# Fitting a helical minibinder to the loops of a sugar epimerase

How does a small helical protein grip a surface made largely of loops? Such a site offers exposed backbone that needs hydrogen-bond partners, greasy side chains that gain from being covered, and charges of both signs. The binder has to answer all of these from the fixed spacing of its helices.

Our target is dTDP-4-dehydrorhamnose 3,5-epimerase from an unclassified betaproteobacterium, and our minibinder has 63 residues. All structures and outcomes here come from computational prediction and assessment of the interface, and none is measured.

Target sequence: MKCSNLGVFTEVKVIQNTIHEDKRGFFLEAFNKKILFKYLSEEINFVQDNHSRSKKGVIRGLHFQRNPFAQAKLIRVTKGAILDVVVDIRLTSKNFGKWASIEINEKNAYMLFIPEGFAHGFLTIENNTDVLYKTNNFYTPDSDGSLLWNDPDIGINWELKSYKIENPIISKKDRNALNLGELNEKKLLFP

Starting binder: MLDKYEKHRRDRAIERLRDLLKNNGDSELVEKDLKILKKYADKGDKKAKKAYKKYKKLFKKRQ

Computed backbone of the complex, before any changes:
Amino acid sequence: MKCSNLGVFTEVKVIQNTIHEDKRGFFLEAFNKKILFKYLSEEINFVQDNHSRSKKGVIRGLHFQRNPFAQAKLIRVTKGAILDVVVDIRLTSKNFGKWASIEINEKNAYMLFIPEGFAHGFLTIENNTDVLYKTNNFYTPDSDGSLLWNDPDIGINWELKSYKIENPIISKKDRNALNLGELNEKKLLFP
Amino acid sequence: MLDKYEKHRRDRAIERLRDLLKNNGDSELVEKDLKILKKYADKGDKKAKKAYKKYKKLFKKRQ
């Protein structure tokens, strides 16, 4: 297991699992909290596992949950590939409004640890892609938040042309999410 | 006085304008960021007012 930072964010960790292959298939430790928490330099109590399957061209996000039910997330892909995107939405952060991305697929076996205070989303770049993730707080609808996937003040490059995706498939909720300015006006960002 | 979000937005517009005008960037993107600075200058922000004046002058010379 190897660990590095994502872009400018020292708090967002890219974890590469060790894959053990032979003629029968493969084995990996998808979650070993002893090893993981050593790299994070903190303990996280993950309480909920989520699973989605999406076709190529789907964008899900950007999502977060507000204090006091903020979520850290551990993201992995068991089949297919995504471009995973995080945005810093902490008003006191020097990196507020900055973003970073990473391709996560079944072959590279990356996992992404996203701490509280970030909005998260992904573009599915292969059909029948399975994304599994752990969260440290239960889903809480009243604290659920969304940030507009294509907010021009953030300027996320989703690499749509490179992935040959002209019209991403996006839920009504995600298409109509608030932008950063609107979230700020409603006091829905992290301090 | 600008809040934390507005200060971030102001400072990002300045960063983008510096890069856009150095690299002969898209005029529509320059005008967008100048509008952001004008908004905060009109609210009395001295940093935005100074930057707006500087980059509007540079943009005029480019045209």

The binder begins by presenting its first helix. Its Tyr5 rests among the target's Phe96, Leu180, Gly181 and Asn184, while its Arg9 forms a salt bridge with the target's Asp153. Each step mutates the current lead, the best design so far, and is compared with it. Mutations always refer to the binder.

## The middle of the first helix

Step 1. After Arg12→Val/Arg16→Gln, how well does the binder bind?

Result: Far less well, by prediction. Arg12 hydrogen-bonds to the backbone of the target's Lys94 and Phe96, although it also lies against the like-charged Lys98. Arg16 only grazes the target's Asp153. Valine's side chain cannot make hydrogen bonds, which may matter, but the variant has no reliable placement on the target and we cannot separate the two mutations.

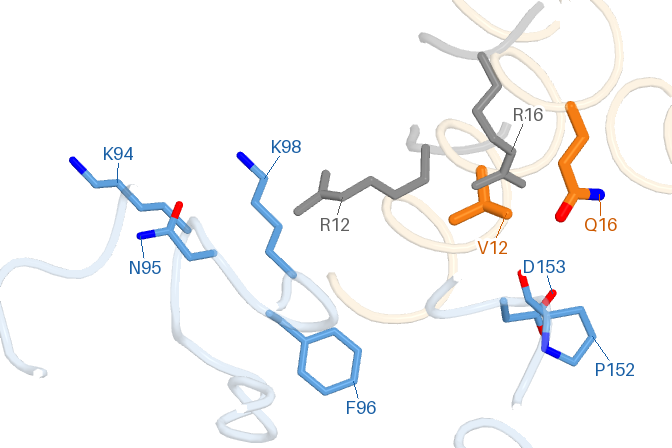
Arg12→Val/Arg16→Gln near the target's Phe96, Lys98 and Asp153, with old side chains in gray, new ones in orange and target residues in blue. Each close-up shows one of several predicted models, with close polar atoms joined by dashes; only those that persist from model to model count as bonds in the text.

Step 2. If we swap in Arg9→Glu/Arg12→Lys, does the binder hold on any differently?

Result: Yes, its predicted hold is much weaker. No trustworthy complex emerges. Glutamate puts a negative charge where Arg9 pairs with the target's Asp153, so repulsion is a plausible cause. Lysine, meanwhile, keeps the positive charge near the target's Lys98 but has less capacity for hydrogen bonding than arginine.

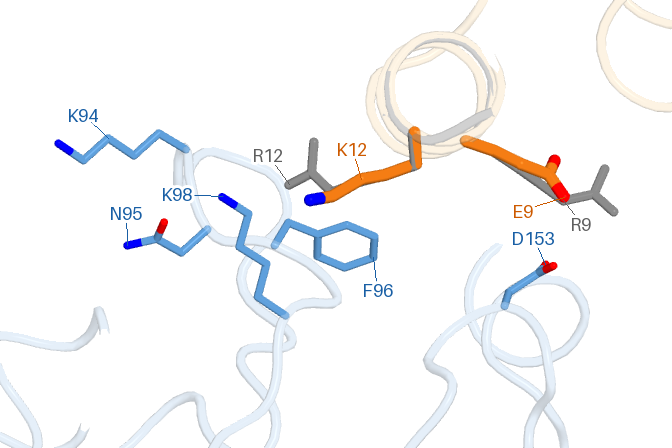
Arg9→Glu/Arg12→Lys, overlaid on the earlier pose, with the target's Phe96, Lys98 and Asp153.

## The amino end of the binder

Step 3. Is this a worse binder after Asp3→Asn/Tyr5→Leu?

Result: Yes, it is expected to be much worse. In the lead, Asp3 hydrogen-bonds to the target's Asn184. Tyr5 buries its ring and also hydrogen-bonds to the target's Asp153 and the backbone of Gly181. Leucine is greasy but shorter and has no hydroxyl, which could be why the variant finds no dependable position, though Asp3 changes too.

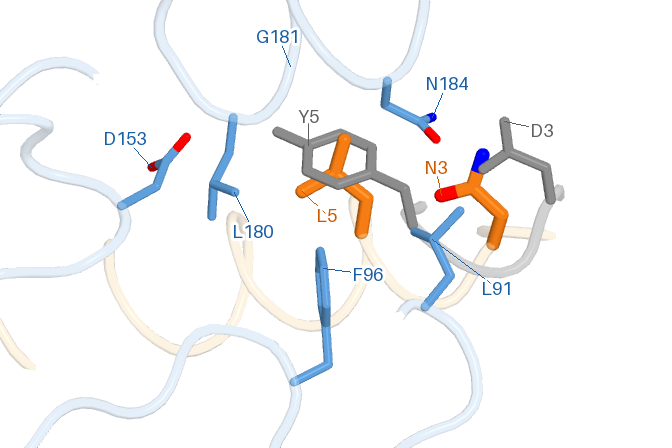
Asp3→Asn/Tyr5→Leu beside the target's Phe96, Leu180, Gly181 and Asn184.

Step 4. Is binding lost with Asp3→Glu/Tyr5→Met?

Result: Yes, predicted binding declines steeply. Glutamate preserves the charge of Asp3 on a longer arm, and methionine offers a flexible hydrophobic chain in place of the ring. The docking is again uncertain, suggesting that charge and greasiness alone do not reproduce what these two residues supply.

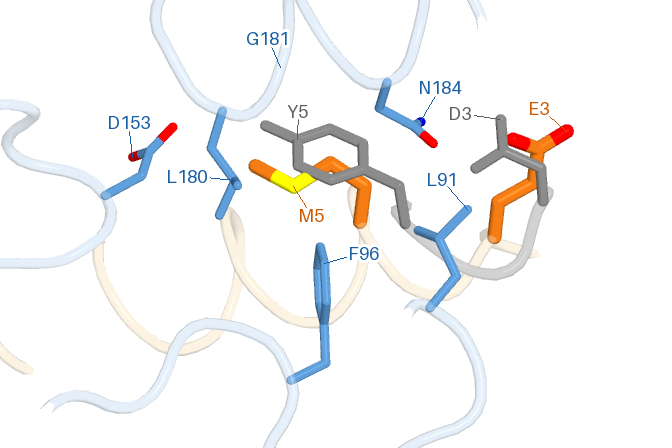
Asp3→Glu/Tyr5→Met with the target's Phe96, Leu180, Gly181 and Asn184.

## Along the first helix and across to the second

Step 5. How well does the binder bind after Arg9→Ser/Arg12→Phe?

Result: Probably far less well than before. Serine is too short and too neutral to replace the salt bridge to the target's Asp153, and phenylalanine cannot donate Arg12's hydrogen bonds to the target backbone. Either loss might explain why the binder is not placed convincingly.

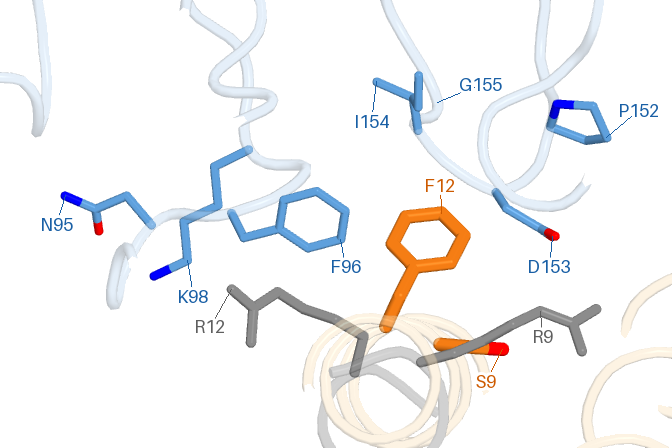
Arg9→Ser/Arg12→Phe near the target's Phe96, Lys98 and Asp153.

Step 6. Does Lys4→Val/Arg16→Tyr change the binder's hold?

Result: Yes, the modelled hold weakens greatly, leaving no clear binding arrangement. In the lead, Lys4 leans on the target's Leu91, and Arg16 brushes Asp153. These modest contacts do not readily explain so large a fall. Valine's poor fit to helices or the removal of positive charge might contribute.

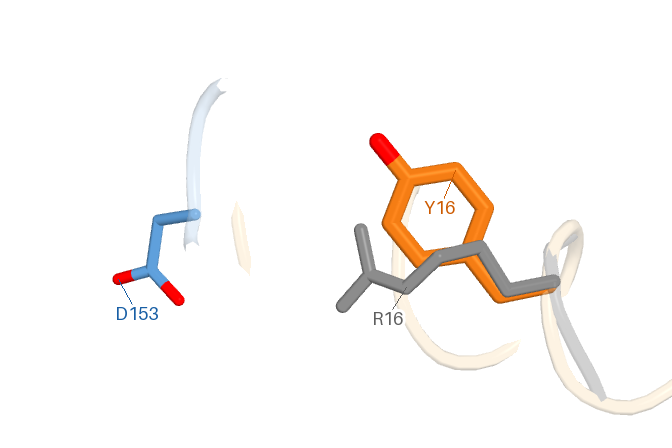
Arg16→Tyr, overlaid on the earlier pose, with the target's Asp153.

Step 7. Does Arg9→Ala/Lys32→Glu make a worse binder?

Result: Yes, much worse in the prediction, which cannot settle where it sits. Alanine removes the partner of the target's Asp153. Lys32, on the second helix, only skims the target's Pro152, but reversing its charge adds an acid near that same aspartate's loop. Both changes plausibly work against this patch.

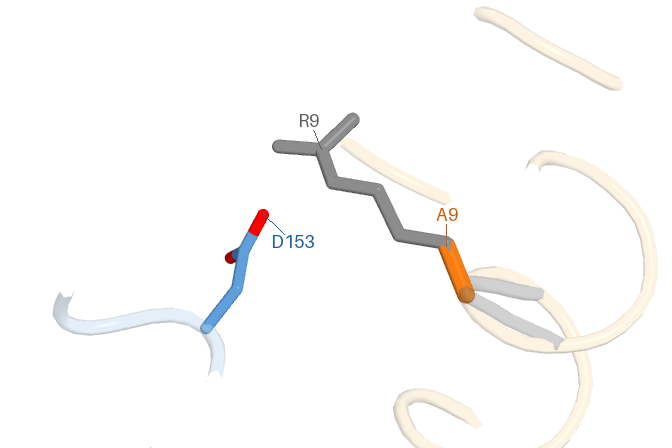
Arg9→Ala, overlaid on the earlier pose, with the target's Asp153.

Step 8. Is binding lost with Glu15→Tyr?

Result: Yes, computed binding drops sharply, and the complex becomes uncertain. Glu15, on the first helix, has no lasting contact with the target, so the contacts offer no explanation.

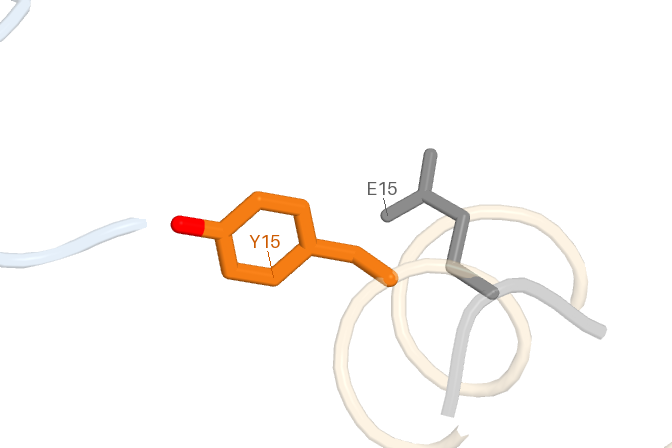
Glu15→Tyr on the binder, with no target residue close enough to be drawn.

Step 9. After Tyr5→His/Arg16→Glu, how well does it bind?

Result: Far less well, according to a prediction that yields no firm placement. Histidine keeps an aromatic ring at position 5, but a smaller one that may not span the space between the target's Phe96 and Gly181. Glutamate at 16 also brings a negative charge toward the target's Asp153, so the cause is ambiguous.

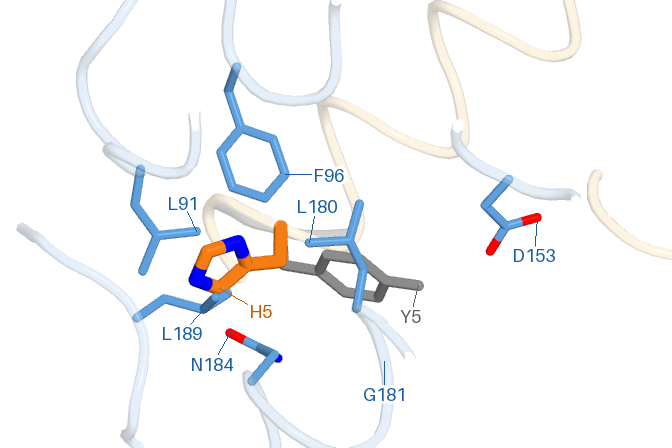
Tyr5→His, overlaid on the earlier pose, among the target's Phe96, Leu180, Gly181 and Asn184.

Step 10. If we swap in Arg12→Asn/Glu15→Tyr, is the hold any different?

Result: Yes, it is predicted to hold on better, and this becomes the current lead. Asn12 keeps the hydrogen bond to the backbone of the target's Phe96, gives up the one to Lys94, and no longer sets a positive charge beside Lys98. Tyr15 now lies against that lysine. Elsewhere, Arg16 gains a hydrogen bond to the target's Asp153 backbone and Lys32 settles against Pro152, while Tyr5 loses its bond to Asp153.

Recall that Glu15→Tyr alone does badly, so its effect depends on position 12. Perhaps the shorter, neutral asparagine relieves repulsion and leaves room for the ring. We have not seen Arg12→Asn by itself.

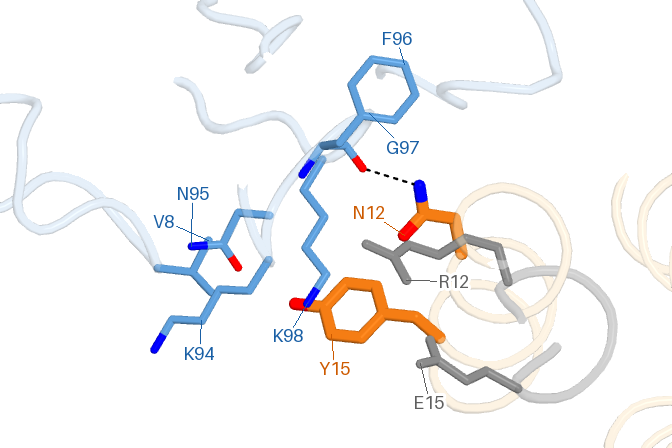
Arg12→Asn/Glu15→Tyr beside the target's Lys94, Phe96 and Lys98.

## The surfaces around the target's Phe96 and Pro152

Step 11. Is the binder worse after Lys4→Met/His8→Lys?

Result: No, it is expected to bind better, and both mutations are carried forward. Met4 touches the target's Leu91 as lysine does, but without a charge. Lys8 stays against the target's Phe96, and its backbone hydrogen-bond partner is Ser93, where histidine's is Leu91. A greasier neighbor for the leucine and a longer reach into the loop are both reasonable explanations, and neither is isolated.

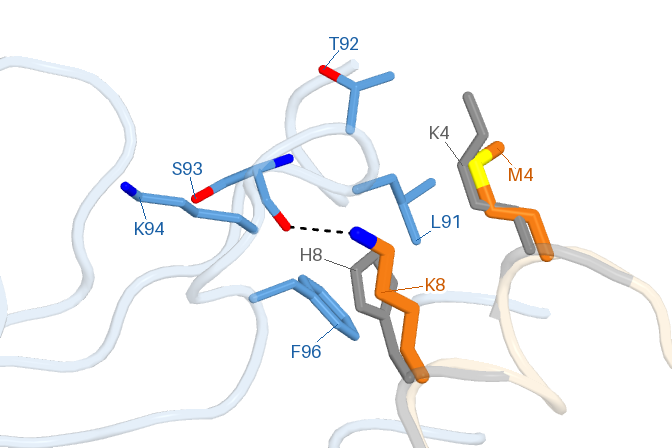
Lys4→Met/His8→Lys with the target's Leu91, Ser93 and Phe96.

Step 12. Is binding lost with Tyr5→Ile?

Result: Yes, predicted binding falls a long way, with no credible docking left. This time position 5 changes alone. Branched isoleucine has neither the flat ring that lies among the target's Phe96, Leu180 and Asn184 nor the hydroxyl to bond with the Gly181 backbone. Hydrophobic character seems insufficient here.

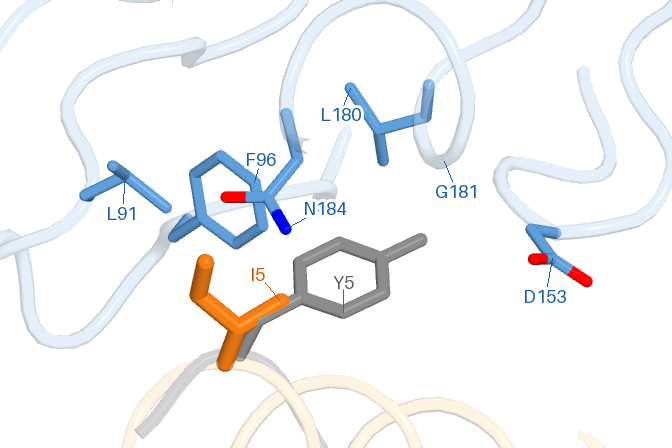
Tyr5→Ile, overlaid on the earlier pose, with the target's Phe96, Leu180, Gly181 and Asn184.

Step 13. How well does the binder bind after Leu29→Gln?

Result: Probably better than before, and this variant takes over as the current lead. Leu29, on the second helix, makes no consistent contact, whereas glutamine hydrogen-bonds to the backbone of the target's Pro152. An exposed carbonyl suits an amide donor and offers little to leucine. The first helix also gains: Lys8 now touches the target's Leu91 and bonds to its backbone, and Arg16 meets Ile154. The new bond may steady the whole binder on the site.

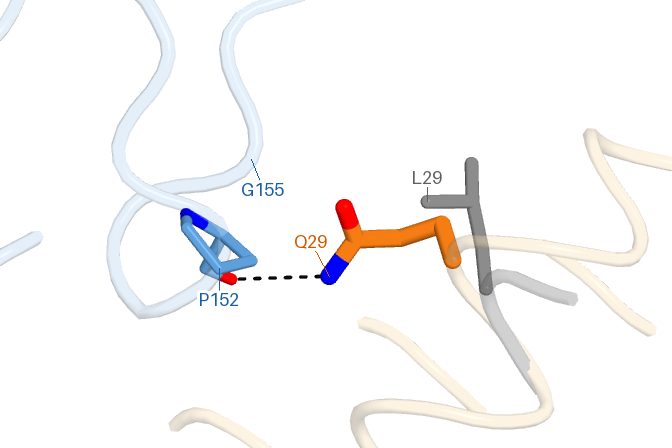
Leu29→Gln next to the target's Pro152 and Gly155.

Step 14. With Tyr5→Asn swapped in, does the binder hold on differently?

Result: Yes, it is computed to lose much of its hold, and its position is doubtful. Asparagine can hydrogen-bond, but it is probably too short to reach the target's Gly181 backbone and too small to cover Phe96 and Leu180. Polarity alone seems no more adequate than greasiness.

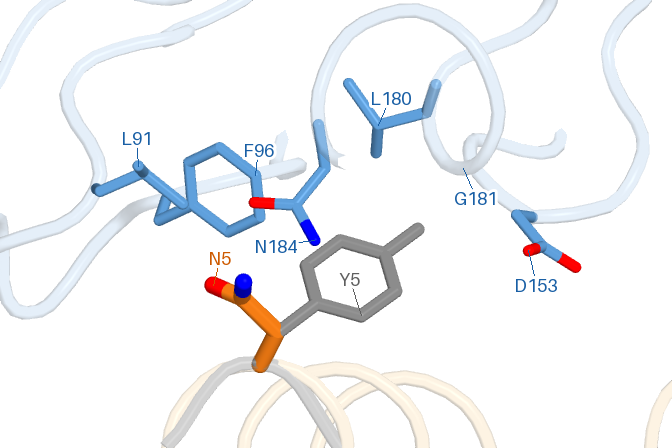
Tyr5→Asn, overlaid on the earlier pose, with the target's Phe96, Leu180, Gly181 and Asn184.

Step 15. Does Tyr5→Ser/Asp33→Tyr leave us with a worse binder?

Result: Yes, a far worse one by prediction, with no well-defined complex. Serine retains a hydroxyl but lacks the ring that carries it out to the target's Gly181. Asp33, on the second helix, makes only glancing contact with the target's Pro152. The other results at position 5 make serine the likelier cause, though tyrosine at 33 is not tested separately.

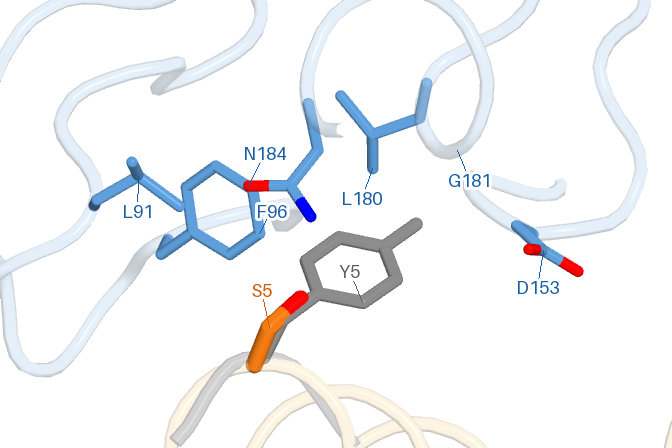
Tyr5→Ser, overlaid on the earlier pose, with the target's Phe96, Leu180, Gly181 and Asn184.

Step 16. Is binding lost with Arg9→Gln?

Result: Yes, modelled binding declines greatly. Here we can still read the contacts. Gln9 touches the target's Asp153 and hydrogen-bonds to it, but the salt bridge is gone. The binder's Ile36 comes up against that aspartate, while Arg16 stops lying against it. The likely lesson is that a neutral hydrogen bond cannot replace the charge pair, which fits the paired mutations to glutamate, serine and alanine.

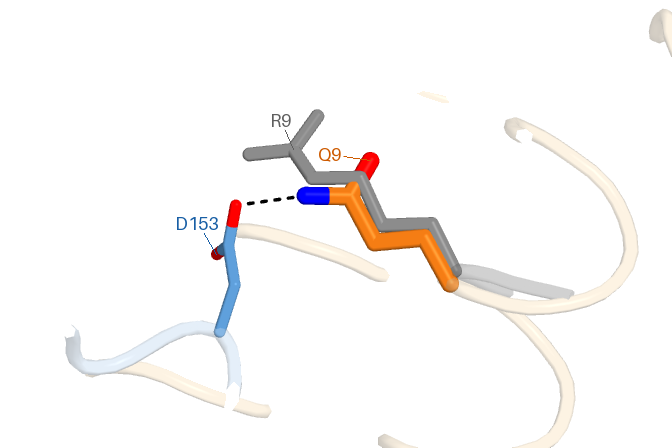
Arg9→Gln facing the target's Asp153.

Step 17. After Lys8→Ile, how well does the binder bind?

Result: Probably less well, so the lead stands. Isoleucine touches the target's Phe96 and Gly97 but cannot make lysine's hydrogen bonds to the Leu91 and Ser93 backbone, and the binder shifts. Its Met4 reaches the target's Phe96, and its Asp11 meets Lys98. Tyr5 gains a hydrogen bond to the target's Asn184 but loses Phe96, Leu180 and its bond to Gly181. Lys8 may therefore help hold the helix where Tyr5 fits.

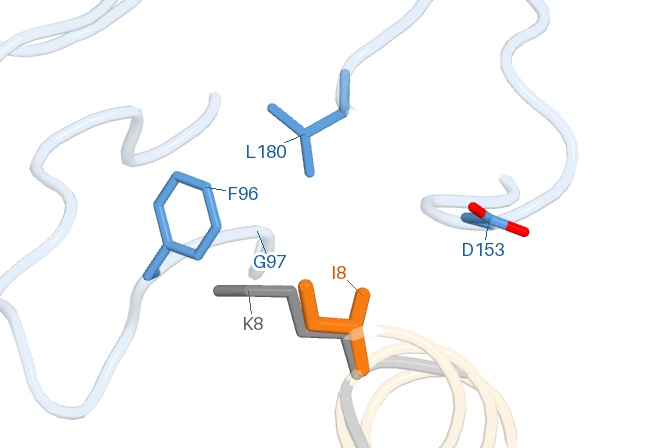
Lys8→Ile, with the old binder overlaid on the new pose, near the target's Phe96, Gly97 and Leu180.

## The interface as a whole

The best design is the lead from step 13, carrying Lys4→Met/His8→Lys/Arg12→Asn/Glu15→Tyr/Leu29→Gln. It is predicted to bind far better than the starting design, with a confidently modelled interface.

Final binder: MLDMYEKKRRDNAIYRLRDLLKNNGDSEQVEKDLKILKKYADKGDKKAKKAYKKYKKLFKKRQ

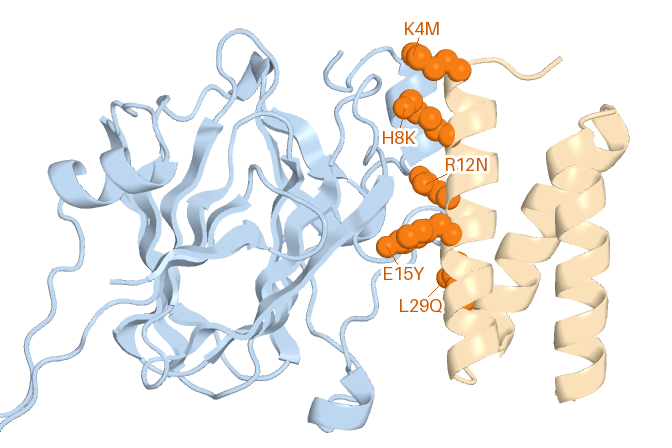
The whole final complex, with the target in pale blue, the binder in pale orange and side chains that differ from the start as orange spheres.

So what does this target want? The predictions favor tyrosine at binder position 5, with a ring against the target's Phe96, Leu180 and Asn184 and a hydrogen bond to the Gly181 backbone. They also favor arginine at 9, paired with the target's Asp153.

Around these anchors, they favor side chains that hydrogen-bond to the target's backbone: Lys8 to Leu91 and Ser93, Asn12 to Phe96, Arg16 to Asp153, and Gln29 to Pro152. The binder's Tyr15 covers the target's Lys98, and its Lys32 rests on Pro152. Met4 is retained, though its own contribution is unproven.

The predictions argue against smaller or nonaromatic residues at 5, losing the positive charge at 9, a purely greasy side chain such as isoleucine at 8, and tyrosine at 15 while arginine remains at 12. Added acids near the target's Asp153 also look unfavorable, though that evidence comes only from paired mutations.